The target was a TIR domain-containing protein from Bacteroidaceae.

Target sequence: MNIFVSYTTKDSEVTLHRLNEISIKLRQIGYVYIDIIHNNSQDKQKRVFEELDNSDVIILIISNNVYNSKWVIKEIERAYKQFTPIVPFTINEIINSKTETLYIKIHSLSEKYKQINHVLSIE

Starting nanobody, numbered sequentially along the chain: QVQLQESGGGLVQAGGSLRLSCAASGTDFTIGSAGWYRQAPGKEREFVAAITSVDSLIYADSVKGRFTISRDNAKNTVYLQMNSLKPEDTAVYYCAVPVRLAGGTKLQSYWGQGTQVTVSS

Predicted structure:
């Protein structure tokens, strides 16, 4: 499972340290991409979209300004066009939850998202 | 098309053991994560165990130390070894296998038909 993490650094709680903690936690579930940690490419925007397009799920880090980020909005819009599930979490929900709880939520919401879009596509 | 065949369920006395198998078959595909769920009569389906795409093992608290999940990718098969079985383990057990089909870019989840496990006191 390829996990893309969408976030904004406009919120002071969304730090590199907290994103590293999130990465450690989510790596028990799948392969994790977090741009500030993993993107060392010459064309950073191209790398982000390649990783987004290869993702099975988008983990959206909910913070006060997340929807005020143009970058996050571009990622959401691209994921929506590709029917990639978007699963929202706060930082504390990821860090403080058992791995079992995270696994169940990610797979349950991803499953519902695919079922809804399949029905709409047939109709 | 992927098909899942579950086997290994049955009737066992408390303290006994069973080994469940979930074999995936079909055209070219890649197994992602795989998991076991169970549903007792009148209850919601609950998580039992999973092996992730990064080979991490996840167990529900109620089965830790008694159940072991494993995967044989060469056979496209997932196993659940169930030891020290209790009457509260009685349920229909389902495997769920996210599969990436050849030429596909996204995982698709497939569910087995279920296998009954009954633990007598």
């Amino acid at each position: 499972m390829n996990i893309f993490v969408s976030y904004t650094t406009k919120d002071s709680e969304v730090t590199l340290h907290r994103l590293n903690e999130i990465s450690i936690k989510l790596r028990q579930i799948g392969y994790v991409y977090i741009d500030i940690i993993h993107n060392n490419s010459q064309d950073k925007q191209k790398r982000v979209f390649e990783e987004l397009d290869n993702s099975d799920v988008i983990i959206l880090i909910i913070s006060n300004n997340v929807y005020n980020s143009k970058w996050v909005i571009k990622e959401i819009e691209r994921a929506y066009k590709q029917f990639t599930p978007i699963v929202p979490f706060t930082i504390n929900e990821i860090i403080n939850s058992k791995t079992e709880t995270l696994y169940i939520k990610i797979h349950s919401l991803s499953e519902k998202y695919k079922q809804i879009n399949h029905v709409l596509s047939i109709e | 098309q992927v098909q899942l065949q579950e086997s290994g369920g049955g009737l066992v006395q408390a303290g006994g053991s069973l080994r469940l198998s979930c074999a995936a078959s079909g055209t070219d595909f890649t197994i992602g994560s795989a998991g076991w769920y169970r549903q007792a009569p009148g209850k919601e389906r609950e998580f039992v165990a999973a092996i992730t795409s990064v080979d991490s093992l996840i167990y529900a608290d109620s089965v830790k130390g008694r159940f072991t999940i494993s995967r044989d990718n060469a056979k496209n098969t997932v196993y659940l070894q169930m030891n020290s079985l209790k009457p509260e383990d009685t349920a229909v057990y389902y495997c769920a296998v996210p599969v990436r089909l050849a030429g596909g870019t996204k995982l698709q989840s497939y569910w087995g038909q279920g296998t009954q496990v009954t633990v007598s006191s």

All structures and binding effects described here were predicted by computation, and none was measured in a laboratory.

The first candidate had glycine in place of Val54, a CDR2 residue that lay against the target's Gln28, Ile29, Gly30 and Tyr31. The result was a large predicted loss against the starting design, which remained the reference. The nanobody could no longer be placed reliably, probably because glycine left that surface uncovered and loosened the loop.

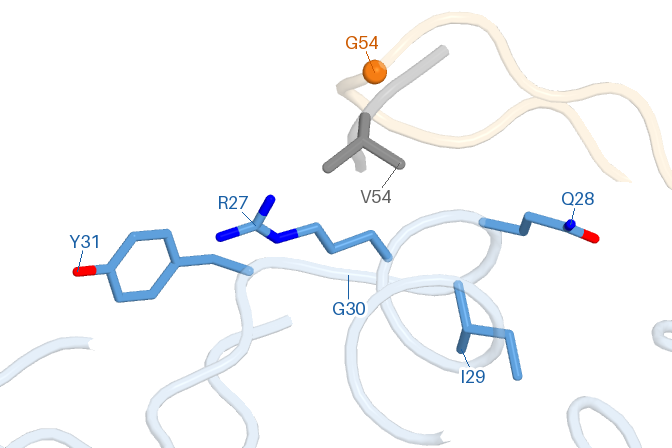
Glycine in place of Val54 beside target residues Arg27 to Tyr31, with the old side chain gray, the new one orange and the target's residues blue. Only one of the repeated predictions is pictured each time, with dashes for its possible hydrogen bonds; a bond that most other predictions lack is treated as absent in the text.

Also in CDR2, histidine was tried in place of Ser56, which touched the target's Gln28 and hydrogen-bonded to its backbone. The modelled interface improved, and this candidate became the reference. His56 hydrogen-bonded to Gln28 and rested against it, while the binder's Thr52 gained contact with Gln28 and its Ser53 with Met1. The larger polar ring may have helped seat the whole loop.

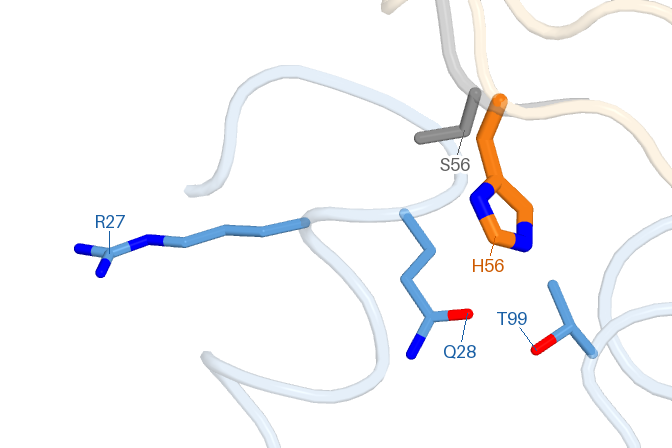
Histidine in place of Ser56, with the target's Arg27, Gln28 and Thr99.

In CDR3, threonine went in place of Lys106, which hydrogen-bonded to the target's Thr84 and to the backbone of Asp53 and Ser55. This candidate came out far behind in the prediction, with no dependable binding position. Threonine presumably lacked the reach and the positive charge that suited lysine to those oxygen atoms.

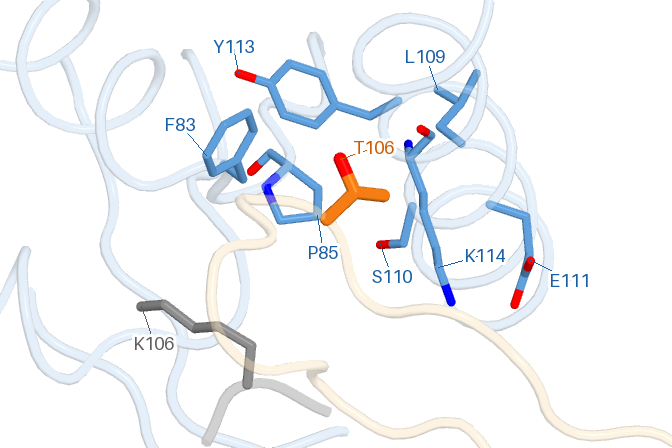
Threonine in place of Lys106, laid onto the earlier pose, near target residues including Phe83, Pro85 and Ser110.

Lysine in place of Gly32 altered a CDR1 position that had no stable contact with the target. A predicted gain followed, and the reference now carried both Lys32 and His56. Lys32 made no stable contact either, and the binder's Lys106 lost its bonds to the backbone of Asp53 and Ser55, so the contacts did not explain the gain.

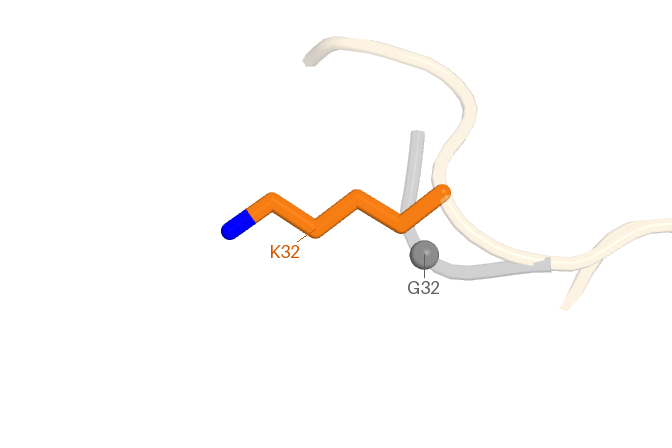
Lysine in place of Gly32, with no target residue close enough to be drawn.

Another CDR1 candidate had lysine in place of Ala34, which only grazed the target's Tyr103. The modelled interface deteriorated sharply, and no convincing arrangement of the complex emerged. There may have been too little room beside the aromatic ring for a long, charged side chain.

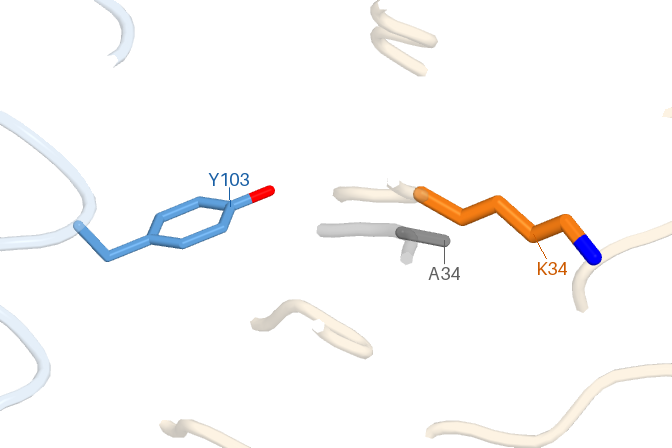
Lysine in place of Ala34, next to the target's Tyr103.

Asparagine was put in place of Thr52, the CDR2 residue that hydrogen-bonded to the backbone of the target's Gln28 and fitted against Gln28, Ile29 and Tyr103. The predicted loss was large, and the nanobody's position became uncertain. Asparagine can also form hydrogen bonds, but it probably could not reproduce threonine's compact pairing of a hydroxyl with a methyl group.

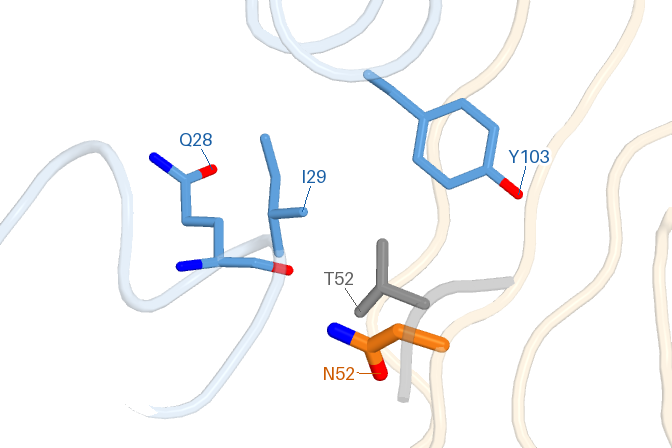
Asparagine in place of Thr52, laid onto the earlier pose, with the target's Gln28, Ile29 and Tyr103.

Glutamine in place of Gly35 added a side chain at a CDR1 position in faint contact with the target's Tyr103. In the prediction, this candidate fell far behind the reference. Gln35 only brushed Tyr103 and His107, and the nanobody shifted. Its Lys64 gained a salt bridge to Glu100 and its Lys106 recovered the bonds to Asp53 and Ser55. However, binder Ser33 lost a hydrogen bond to Tyr103, Phe47 came away from Glu100, and Thr52 no longer rested on Gln28. The added bulk seemed to have pushed the binder out of a better fit.

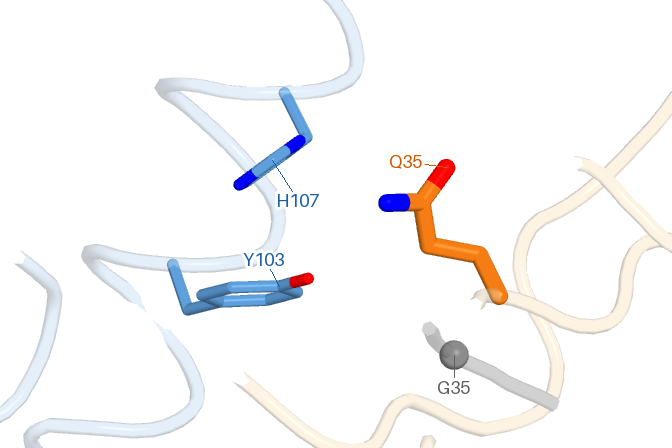
Glutamine in place of Gly35, with the target's Tyr103 and His107.

Tryptophan was tried in place of Thr52, at its site among the target's Gln28, Ile29 and Tyr103. The modelled interface deteriorated severely, leaving no credible binding position. The indole was probably too large for the space and lacked threonine's hydroxyl. Together with the asparagine result, this suggested a site sensitive to exact shape.

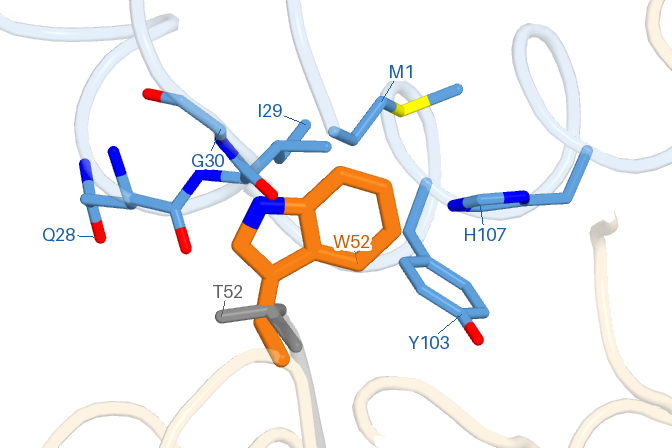
Tryptophan in place of Thr52, laid onto the earlier pose, among target residues including Gln28, Ile29, Tyr103 and His107.

Glutamate in place of Lys106 reversed the charge of a CDR3 residue that, in the current reference, lay against the target's Phe83. This brought a predicted loss, though a smaller one than threonine had caused earlier. The binder moved, and Glu106 merely skimmed Pro85, Ser110 and Lys114. A new hydrogen bond from binder Arg100 to Thr84 and new contact between binder Leu107 and Pro85 did not compensate. Both replacements at 106 were consistent with a preference for a long, positive side chain.

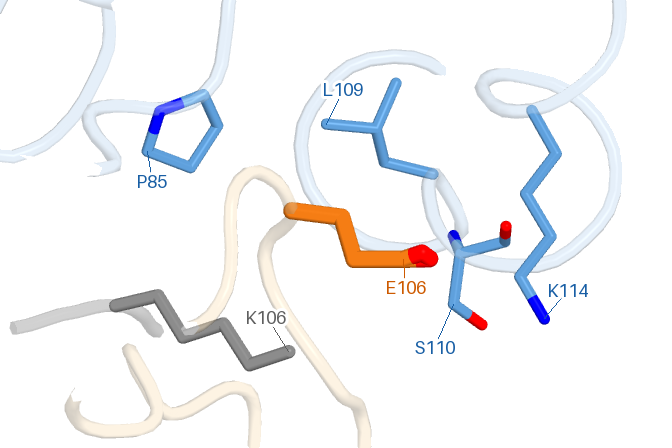
Glutamate in place of Lys106, with the old binder laid onto the new pose, near the target's Pro85, Leu109, Ser110 and Lys114.

Glycine in place of Val54 was tried again, now alongside Lys32 and His56, with the valine still covering the target's Gln28 to Tyr31. Once more the candidate came out far behind in the prediction and could not be positioned with confidence. The retained replacements apparently had not reduced the need for valine's packing.

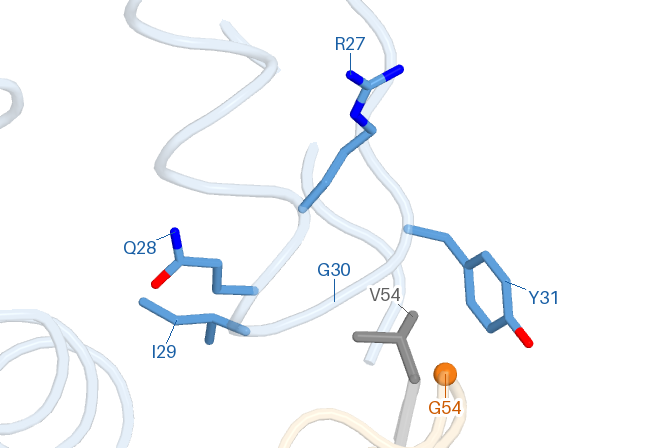
Glycine in place of Val54, with the target's Arg27, Gln28, Ile29, Gly30 and Tyr31.

In CDR3, lysine went in place of Leu107, which sat against the target's Met1 and Asp56. The outcome was a large predicted loss, with no reliable model of the complex. Although an aspartate was nearby, the site probably depended on leucine's branched, nonpolar shape more than it could profit from a charge.

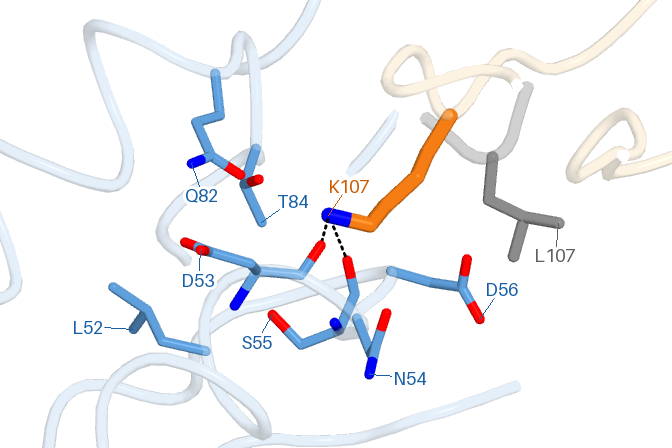
Lysine in place of Leu107, near target residues including Asp53, Asp56, Gln82 and Thr84.

Proline in place of His56 changed the CDR2 residue that touched and hydrogen-bonded to the target's Gln28. The modelled interface deteriorated greatly, and the nanobody found no well-defined position. Unlike serine or histidine, proline cannot donate a hydrogen bond, and its rigid ring may also have distorted the loop.

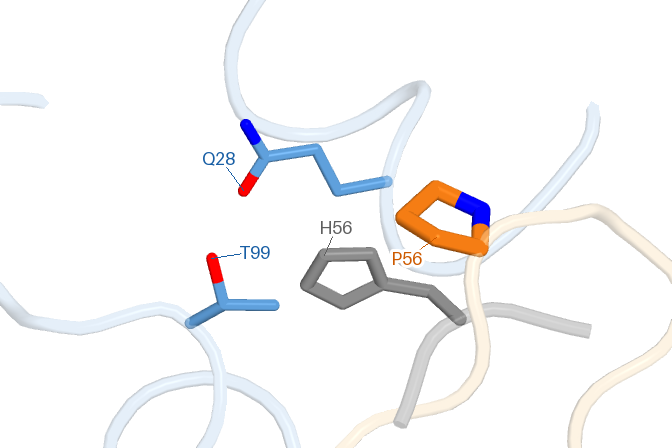
Proline in place of His56, with the target's Gln28 and Thr99.

Methionine was put in place of Ala34, at the edge of the target's Tyr103. This candidate came out behind in the prediction, though less so than the one with lysine there. Met34 still made only marginal contact with Tyr103. Extra length appeared to be a burden at this position, more so when it carried a charge.

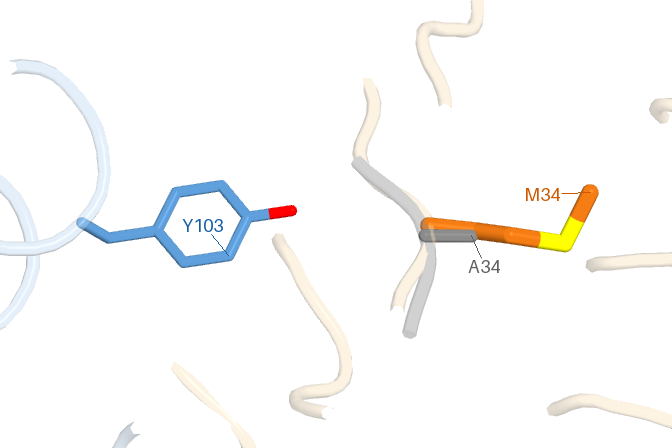
Methionine in place of Ala34, next to the target's Tyr103.

Leucine in place of Val54 slightly enlarged the nonpolar side chain covering the target's Gln28 to Tyr31. A large predicted loss resulted, and the binding position was again uncertain. Since both glycine and leucine had fared badly, valine's size and its branching close to the backbone probably mattered, beyond hydrophobicity alone.

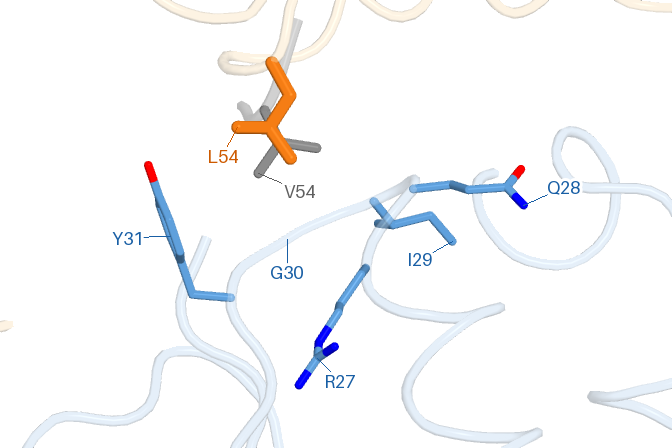
Leucine in place of Val54, beside target residues Arg27 to Tyr31.

Arginine was tried in place of Ser109, a CDR3 residue that in the reference only lightly touched the target's His107. The modelled interface improved, and the candidate became the reference. Arg109 lay along His107 and Glu111, forming a salt bridge and a backbone hydrogen bond with Glu111. The binder's Arg100 gained a bond to the backbone of Asp53 and its Lys106 regained those to Asp53 and Ser55, although its Ser33 lost the bond to Tyr103. Pairing with the acidic residue on this helix probably steadied CDR3 as a whole.

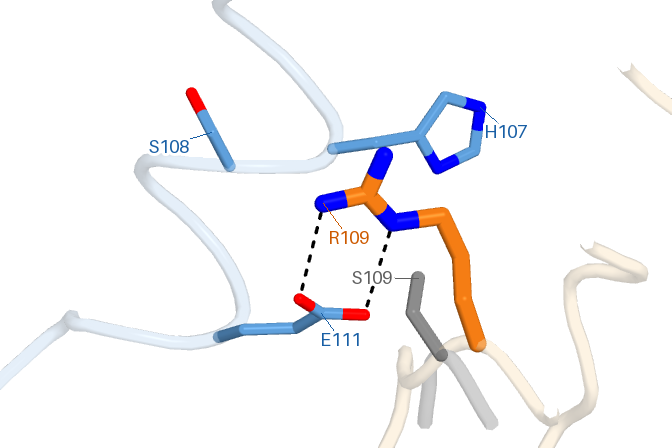
Arginine in place of Ser109, with the target's His107, Ser108 and Glu111.

Glutamine in place of Arg109 put a shorter, neutral residue where arginine had met the target's His107 and Glu111. The prediction showed a loss. Gln109 made only glancing contact with His107, and the salt bridge was gone. Binder Leu107 gained contact with Asp56, but Arg100 lost its bonds to the backbone of Asp53 and Asn54, and Lys106 its bond to Asp53. This supported the inference that arginine's charge and reach helped hold the loop.

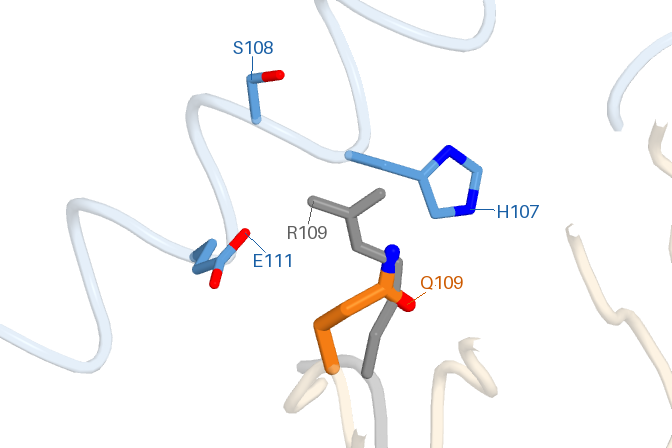
Glutamine in place of Arg109, with the target's His107, Ser108 and Glu111.

The best design overall carried Lys32, His56 and Arg109. It came out far ahead of the starting nanobody in the prediction, with a confidently modelled interface.

Final sequence: QVQLQESGGGLVQAGGSLRLSCAASGTDFTIKSAGWYRQAPGKEREFVAAITSVDHLIYADSVKGRFTISRDNAKNTVYLQMNSLKPEDTAVYYCAVPVRLAGGTKLQRYWGQGTQVTVSS

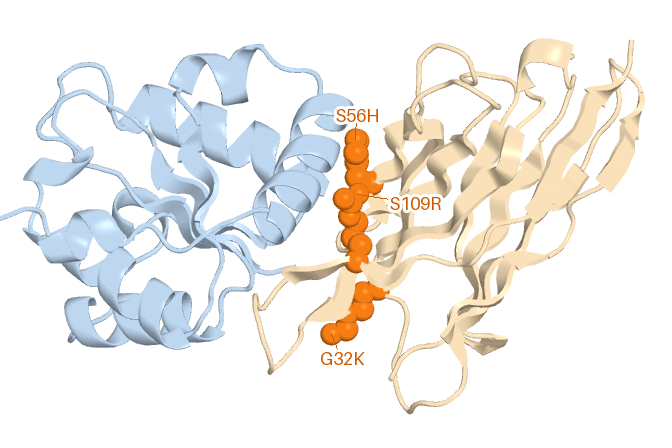
The whole final complex, with the target pale blue, the binder pale orange and the side chains that differ from the start as orange spheres.

Against the target's Gln28 to Tyr31, the predictions favored a closely fitted CDR2, with compact, branched Thr52 and Val54. Histidine was preferred at 56, where it still rested on Gln28 in the final model, though without the hydrogen bond. The binder's Phe47, Ala50 and Ile58 covered the helix around Tyr103, and its Asp61 paired with Lys98, but these positions were never varied.

In CDR3, the predictions favored long, positive side chains: Arg109 for the target's Glu111, and Lys106 for the oxygen atoms around Asp53, Ser55 and Thr84, with the untested Arg100 pairing with Asp56. Nonpolar Leu107 was preferred against Met1, Val57, His107 and Ser110, and Lys32 helped for no evident reason. The changes to avoid, by these predictions, were added bulk at binder positions 34 and 35 beside Tyr103, a different size or shape at 52 or 54, proline at 56, lysine at 107, and loss of the positive charge at 106 or 109.